Designing a nanobody against a bacterial DUF1858 domain-containing protein

Target, the DUF1858 domain-containing protein: MITRDMEIEDLAQDYPKAIGLLMKKGIVCIQCGTPIWGTLEDVARRKGVEDVDTLVAELNEALSEEN

Starting nanobody (the binder), numbered sequentially along the chain: QVQLVESGGGLVQAGDSLRVSCAGSGFTFSDYYMGWFRQAPGKEREFVASINAGGKPYYADSVRGRFTISRDNAESMMYLQMNSLKPEDTAVYYCAADNVRRDYDSGYESDVYWGQGTQVTVSS

Here is the predicted structure of the unmutated complex.
Amino acid sequence: MITRDMEIEDLAQDYPKAIGLLMKKGIVCIQCGTPIWGTLEDVARRKGVEDVDTLVAELNEALSEEN
Amino acid sequence: QVQLVESGGGLVQAGDSLRVSCAGSGFTFSDYYMGWFRQAPGKEREFVASINAGGKPYYADSVRGRFTISRDNAESMMYLQMNSLKPEDTAVYYCAADNVRRDYDSGYESDVYWGQGTQVTVSS
């Protein structure tokens, strides 16, 4: 289960589907030659996300689909 | 006045080990995410390894099991131990630091600080 204080680098290792969604939302950029450091909340707020609770819920819902 | 200075690069042969170091000044070392990136000629800069403020390391798949990142907050040093070096590891190695603790209302910008790089060359 993803939480707002989880490190983005842990998300990338443990939840590849979630990191993929974050890339599509423009919140992280893997392989841009720049760091992806910070917690989910830190990085999301830096990218202008004000409702972090809704983002976390969306990511967890996506993880619970199907398989 | 954040400063990062890399050292320890050099010319080695495939299979050798090499340790590069990053000396930091002008900041509280323990508050920063830190890591190593590398850039080979004609290629884009790529992630190598990082170590968060709590000391947990992360590695690119291409170096996992061969490289070890560490930090010494008391000495303001970060290290990258590179074992079993391959010619494809040839690059300029940069240390980077970022303080992601920020105050969104104060207009904080997350600018990554970079060193000038140290050349590592691995010949076969």
């Amino acid at each position: 289960m993803i939480t707002r204080d989880m490190e983005i680098e842990d998300l990338a290792q443990d939840y590849p589907k979630a990191i993929g969604l974050l890339m599509k939302k423009g919140i992280v950029c893997i392989q841009c030659g720049t760091p992806i450091w910070g917690t989910l909340e830190d990085v999301a707020r830096r990218k202008g996300v004000e409702d972090v609770d809704t983002l976390v819920a969306e990511l967890n819902e996506a993880l619970s689909e199907e398989n | 006045q954040v400063q990062l200075v890399e050292s320890g690069g050099g010319l080695v042969q495939a299979g050798d080990s090499l340790r590069v170091s990053c000396a930091g000044s002008g900041f509280t070392f323990s508050d920063y995410y830190m890591g190593w990136f590398r850039q080979a000629p004609g290629k884009e800069r790529e992630f190598v390894a990082s170590i968060n403020a709590g000391g947990k390391p992360y590695y690119a798949d291409s170096v996992r099991g061969r490289f070890t990142i560490s930090r010494d907050n008391a000495e303001s040093m970060m290290y990258l131990q590179m074992n079993s070096l391959k010619p494809e590891d040839t690059a300029v190695y940069y240390c980077a630091a970022d303080n992601v603790r920020r105050d969104y209302d104060s207009g904080y910008e997350s600018d990554v600080y970079w060193g000038q790089g140290t050349q590592v060359t691995v010949s076969s």

The structures here were modelled, so every effect on binding is a prediction and not a measurement.

Mutant 1. The binder received p.Asn52Gln and p.Tyr58His, both in CDR2. Asn52 had no stable contact, while Tyr58 lay against target Glu9, Asp10 and Gln13 and hydrogen-bonded to Asp10. Predicted affinity was higher, and this became the best design so far. Gln52 reached target Glu7 and hydrogen-bonded to Glu9 and Asp10; His58 kept the tyrosine's contacts and added a hydrogen bond to Gln13. Well-placed donors probably suited this acidic patch, though the substitutions were not separated.

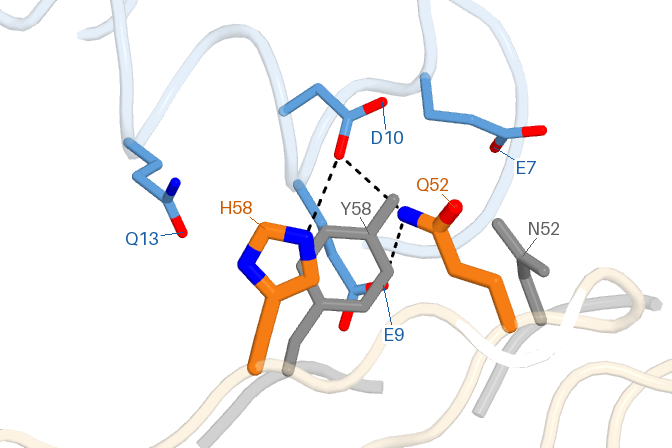
Binder p.Asn52Gln and p.Tyr58His, with old side chains in gray, new ones in orange, and target Glu7, Glu9, Asp10 and Gln13 in blue. Only one of the repeated predictions is pictured each time, with dashes for its possible hydrogen bonds; the text goes by what most predictions agree on, which may be fewer bonds.

Mutant 2. In CDR3, p.Val100Pro and p.Glu109Tyr replaced two residues that lacked steady contacts in the best design so far. The mutant came out ahead in the prediction, and both substitutions were kept. Pro100 rested on target Asp42, and Tyr109 grazed target Arg46. Binder Arg101 also met Asp42, and binder Asp103 formed a salt bridge with Arg46. Proline restricts the backbone, so it may have held the loop in a useful shape, although the tyrosine could also have contributed.

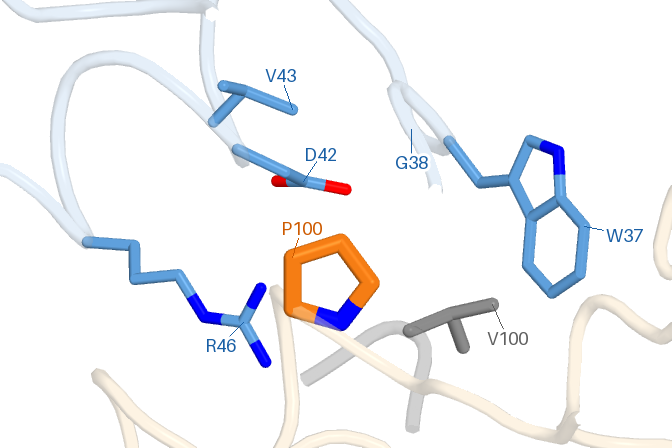
Binder p.Val100Pro near target Trp37, Gly38, Asp42, Val43 and Arg46.

Mutant 3. Next came p.Gln52Asn and p.Pro100Asn. Binder Gln52 had touched target Glu7 and hydrogen-bonded to Glu9, and Pro100 had leaned on target Asp42. Predicted affinity was lower, and neither was retained. Asn52 made no lasting contact, Asn100 only brushed Asp42, and the contacts just gained by binder Arg101 and Asp103 disappeared. Asparagine, one methylene shorter than glutamine, probably fell short at 52, and the loop may have loosened without proline.

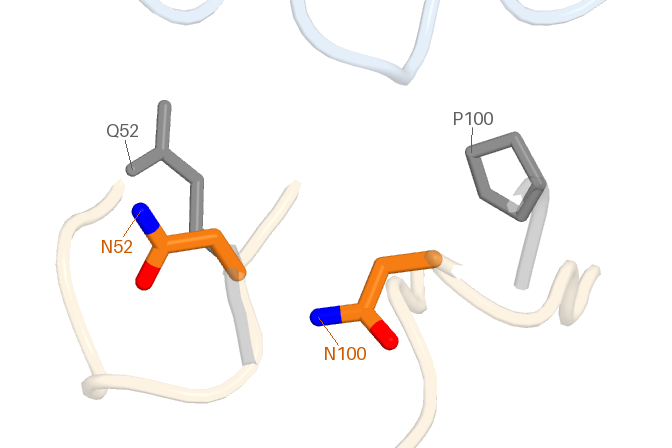
Binder p.Pro100Asn and p.Gln52Asn, with no target residue near enough to draw.

Mutant 4. This mutant combined p.Gly35Glu in CDR1 with p.Asp103Val in CDR3. Gly35 had lightly touched target Trp37, and Asp103 had paired with target Arg46. It came out far behind in the prediction and was dropped. No reliable complex was modelled, leaving no new contacts to read. Glutamate may have crowded the tryptophan, and valine could not form a salt bridge, but their effects could not be told apart.

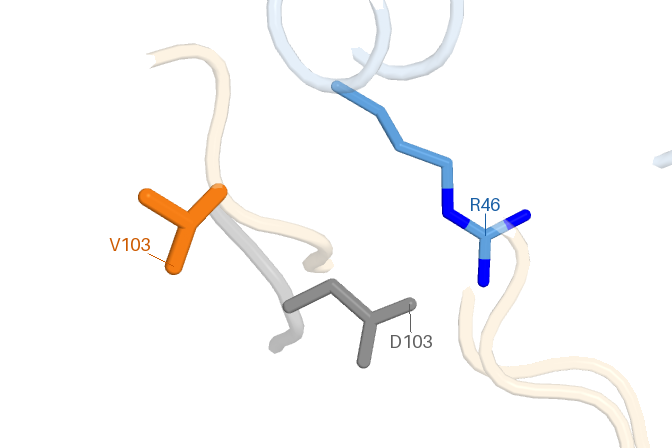
Binder p.Asp103Val beside target Arg46.

Mutant 5. The single substitution p.Ser110Ala removed a hydroxyl from a CDR3 residue that just reached target Arg46. Predicted affinity was essentially unchanged, and serine stayed. Ala110 made a backbone hydrogen bond to Arg46; other contacts were traded, including the loss of binder Asp103's salt bridge. The hydroxyl appeared dispensable.

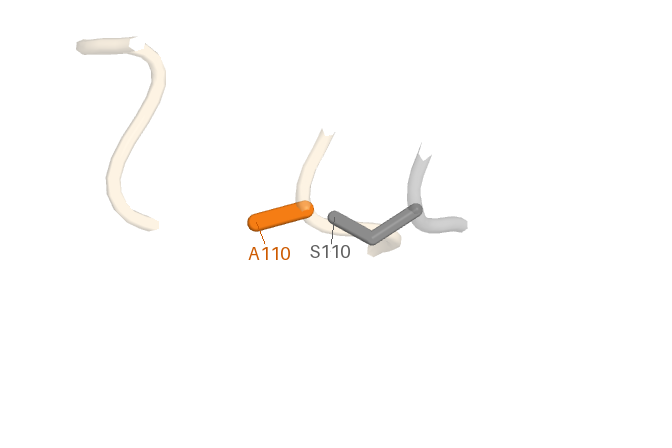
Binder p.Ser110Ala, with no target residue within drawing range.

Mutant 6. With p.Arg101Lys, one positive CDR3 side chain replaced another. Arg101 had lain against target Asp42 and formed a salt bridge with it. The mutant came out ahead in the prediction and became the best design so far. Lys101 kept the bridge, binder Pro100 gained contact with target Gly38, and the backbone of binder Ser110 hydrogen-bonded to target Arg46. Binder Asp103 and Tyr104 lost their contacts with target Arg46 and Arg45, respectively. The slimmer lysine perhaps let the loop settle better, though this exchange of contacts did not clearly explain the gain.

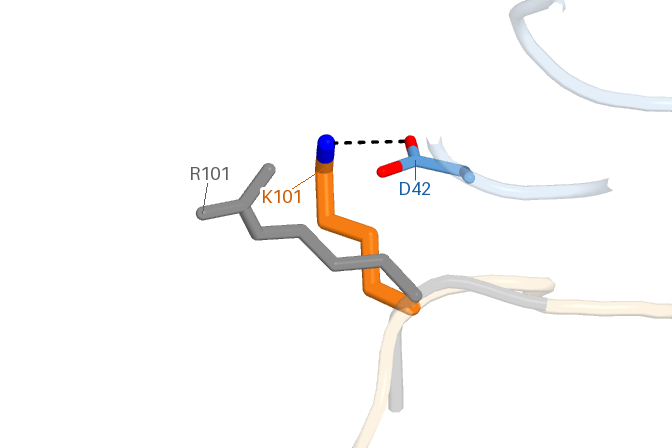
Binder p.Arg101Lys beside target Asp42.

Mutant 7. Here p.Tyr33Ser in CDR1 accompanied p.Pro100Gln. Tyr33 had hydrogen-bonded to target Glu7 and covered Glu7, Trp37 and Gly38, while Pro100 had sat against target Gly38 and Asp42. Predicted affinity was much lower, and the pair was discarded. The model gave no dependable binding position. Serine lacked the ring's surface and reach, and glutamine lacked proline's rigidity; either loss might have been responsible.

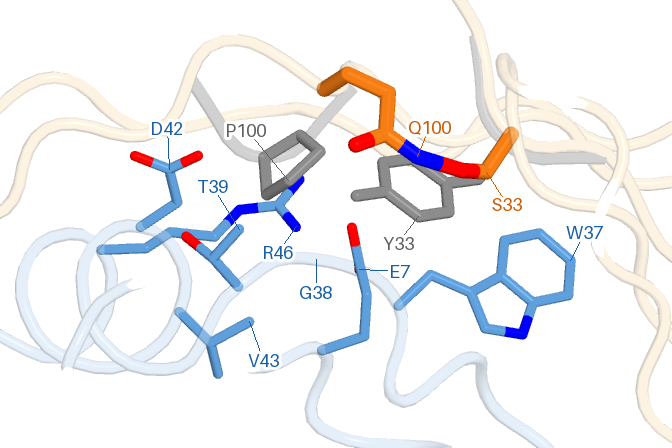
Binder p.Tyr33Ser and p.Pro100Gln near target Glu7, Trp37, Gly38 and Asp42.

Mutant 8. The substitutions were p.Gly35Met, at the light contact with target Trp37, and p.Lys56Asn, at a CDR2 salt bridge with target Asp10. In the prediction, this mutant came out far behind and was set aside. Its placement on the target was uncertain. Methionine added bulk beside the tryptophan while asparagine removed a complementary charge, and both were plausible causes.

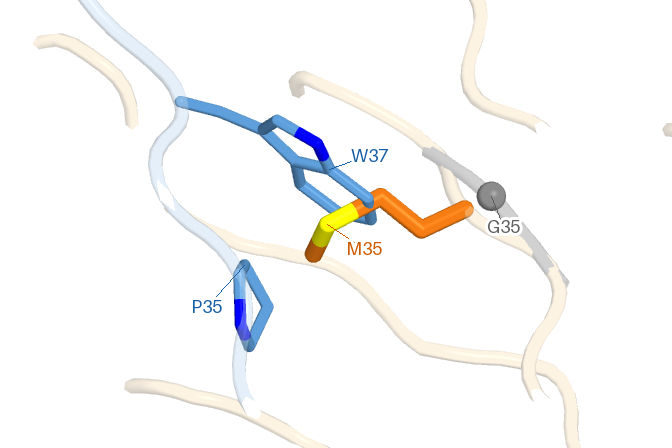
Binder p.Gly35Met near target Pro35 and Trp37.

Mutant 9. On its own, p.Gly35Asp altered the binder glycine bordering target Trp37. Predicted affinity was far lower, so glycine remained. Again no trustworthy complex emerged, and this time position 35 alone accounted for it. Since mutants with charged and nonpolar replacements fared similarly, lack of room seemed a likelier reason than charge alone.

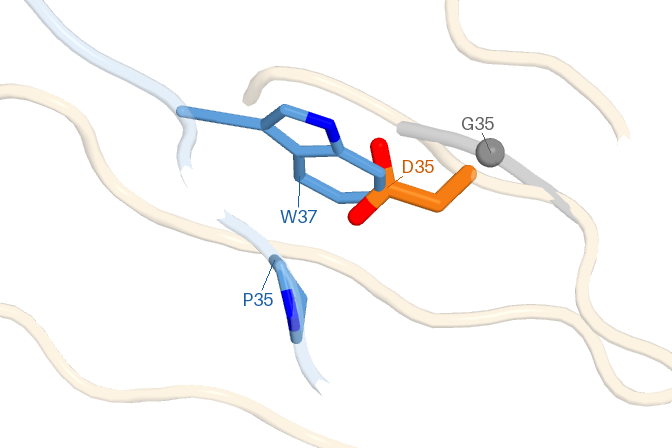
Binder p.Gly35Asp near target Pro35 and Trp37.

Mutant 10. Two CDR3 residues were enlarged by p.Asp98Trp and p.Val112Leu. Asp98 had touched target Trp37 and formed a salt bridge with Arg46; Val112 had rested on target Pro35. The mutant came out well behind in the prediction and was not kept. Trp98 contacted Pro35 and Trp37 but had no salt bridge, and Leu112 still met Pro35. The binder shifted, and its Tyr33 lost target Glu7 and Trp37. The added bulk had probably displaced an already close fit.

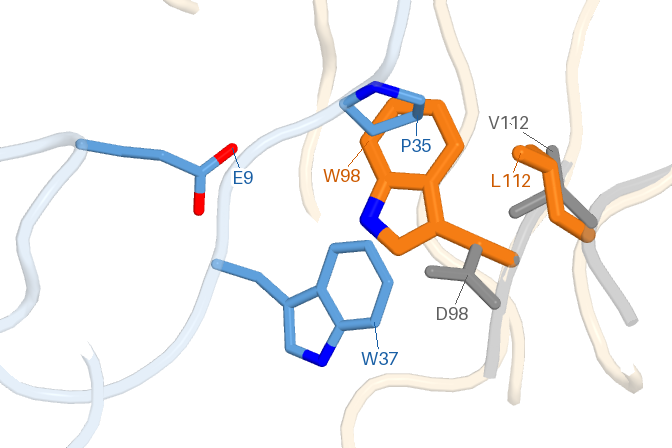
Binder p.Asp98Trp and p.Val112Leu with target Glu9, Pro35 and Trp37.

Mutant 11. This mutant carried p.Tyr33Arg and p.Asp111Gly. Binder Tyr33 had spanned target Glu7, Trp37 and Gly38, whereas Asp111 in CDR3 had only skimmed target Arg46. Predicted affinity was much lower, and both were dropped. No convincing arrangement of the complex was found. Arginine might have complemented Glu7 but probably could not replace the ring's packing, and glycine may also have slackened CDR3.

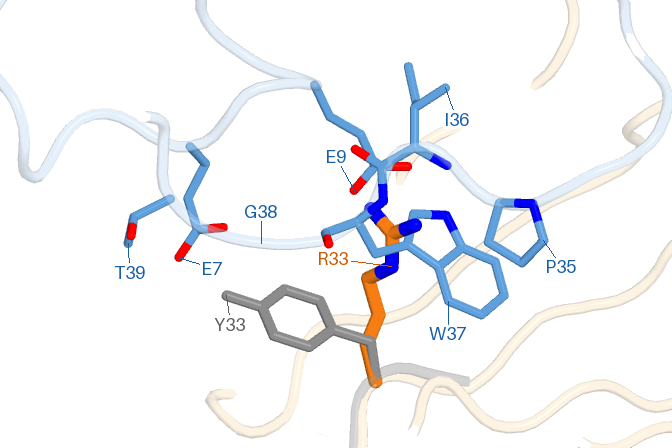
Binder p.Tyr33Arg near target Glu7, Glu9, Pro35, Trp37 and Gly38.

Mutant 12. Both p.Asn99Asp and p.Tyr109Gln lay in CDR3 beside target Arg46, which Asn99 had grazed and Tyr109 now packed against. The pair came out behind in the prediction and was not carried forward. Asp99 made a backbone hydrogen bond to Arg46, but Gln109 left it and merely brushed target Thr34. Binder Ser110 and His58 lost hydrogen bonds to target Arg46 and Glu9, respectively. Aromatic rings pack well on arginine, so losing the tyrosine may have outweighed the new bond.

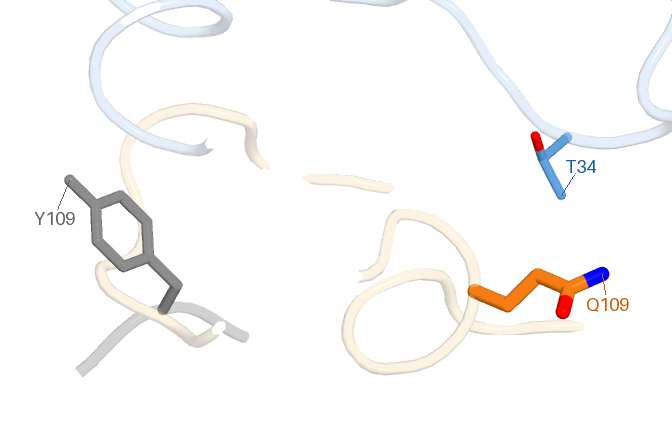
Binder p.Tyr109Gln beside target Thr34.

Mutant 13. At the base of CDR3, p.Ala96Val enlarged a residue lying against target Trp37. The mutant came out about level in the prediction, and alanine was retained. Val96 touched both target Pro35 and Trp37, but binder Trp114 lost Pro35 and binder Gln52 lost its hydrogen bond to target Glu9. The gain and losses apparently cancelled.

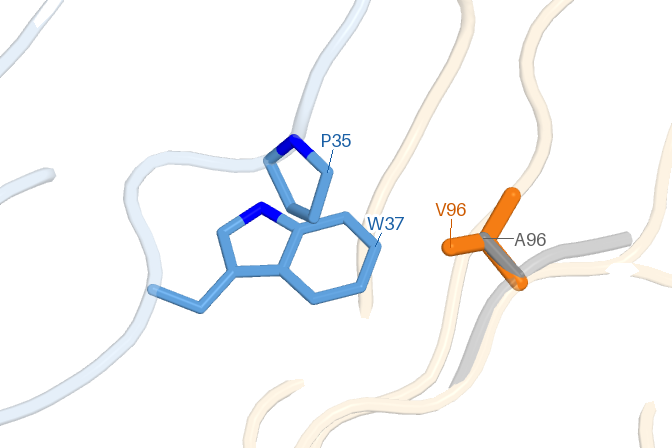
Binder p.Ala96Val with target Pro35 and Trp37.

Mutant 14. The substitutions p.Asp98Asn and p.Tyr109His changed two partners of target Arg46: Asp98 had supplied a salt bridge, besides touching target Trp37, and Tyr109 had supplied packing. Predicted affinity was lower, and neither was adopted. Asn98 kept Trp37 but lost the bridge, His109 barely reached Arg46, and binder Pro100 and Lys101 lost target Asp42. A neutral amide and a smaller ring probably anchored CDR3 less well, in unknown shares.

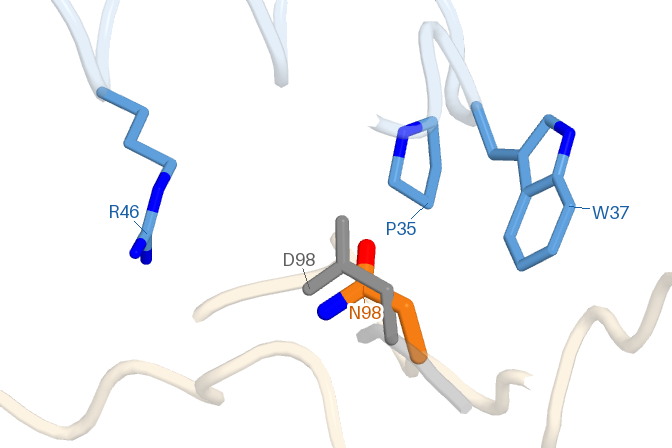
Binder p.Asp98Asn with target Pro35, Trp37 and Arg46.

Mutant 15. In CDR3, p.Lys101Pro and p.Tyr109Arg replaced the lysine paired with target Asp42 and the tyrosine resting on target Arg46. The prediction put this mutant far behind, and it was discarded. Pro101 only grazed Arg46, Arg109 had no stable contact, and binder Pro100 left Asp42. Losing a salt bridge and placing a positive charge near Arg46 could both have hurt.

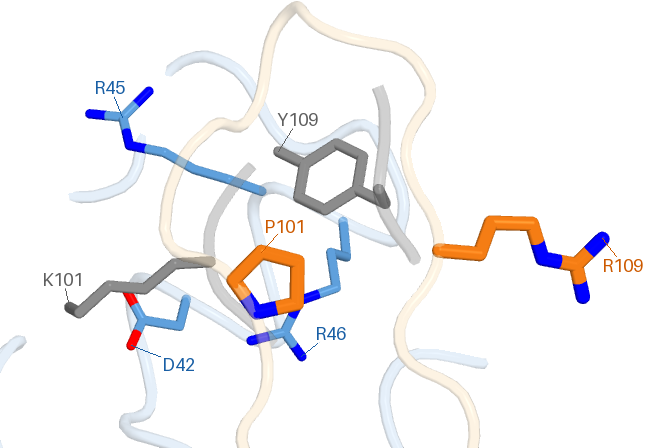
Binder p.Lys101Pro and p.Tyr109Arg near target Asp42, Arg45 and Arg46.

Mutant 16. Alone, p.Tyr33Asn replaced the CDR1 ring that covered target Glu7, Trp37 and Gly38 and hydrogen-bonded to Glu7. Predicted affinity was lower, so tyrosine stayed. Asn33 kept only Trp37, and binder Pro100 and Lys101 lost target Asp42, although binder Gln52 and Lys56 gained contacts with target Asp10. As with serine and arginine, the replacement probably could not supply both a flat packing surface and a well-placed hydroxyl.

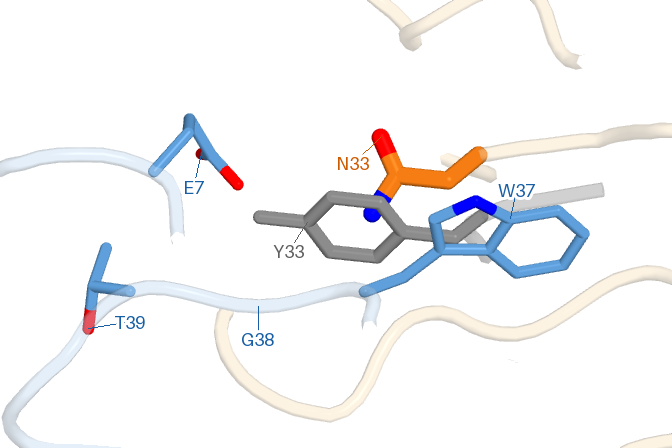
Binder p.Tyr33Asn near target Glu7, Trp37, Gly38 and Thr39.

The best design overall was mutant 6, carrying p.Asn52Gln, p.Tyr58His, p.Val100Pro, p.Arg101Lys and p.Glu109Tyr. Its predicted affinity was much higher than the starting nanobody's, and its interface was modelled with moderate confidence.

Final sequence: QVQLVESGGGLVQAGDSLRVSCAGSGFTFSDYYMGWFRQAPGKEREFVASIQAGGKPHYADSVRGRFTISRDNAESMMYLQMNSLKPEDTAVYYCAADNPKRDYDSGYYSDVYWGQGTQVTVSS

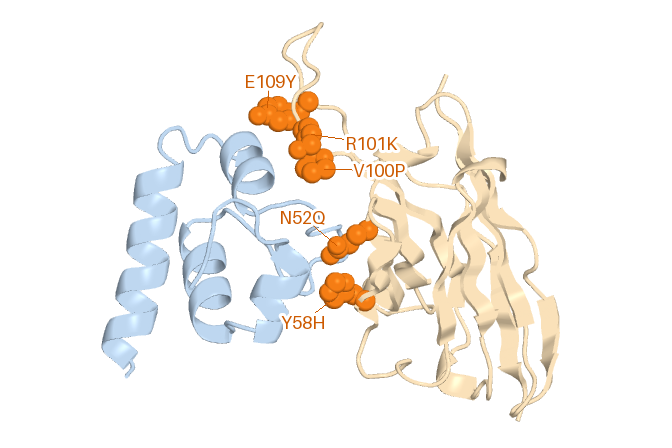
The whole final complex, with the target in pale blue, the binder in pale orange, and side chains that differ from the start as orange spheres.

The predictions favored a close fit around target Pro35 and Trp37. The binder supplied it with aromatic Tyr33, which also hydrogen-bonded to target Glu7, a glycine at 35, and compact Ala96 and Val112. Framework Phe37 and Trp114 of the binder also packed on this loop but were never varied.

On the target's Glu7, Glu9, Asp10 and Gln13, the predictions favored hydrogen-bond donors with enough reach and a positive charge, as in binder Gln52, His58 and Lys56. At target Asp42 they favored binder Lys101 beside a rigid Pro100, and at target Arg46, an acidic Asp98 and an aromatic Tyr109. Several of these preferences rested on paired substitutions and were therefore less certain.

The predictions argued most directly against adding a side chain at binder position 35 or removing the ring at 33. They also disfavored mutants that added bulk at 98 and 112 or gave up the salt bridges made by 56, 98 and 101.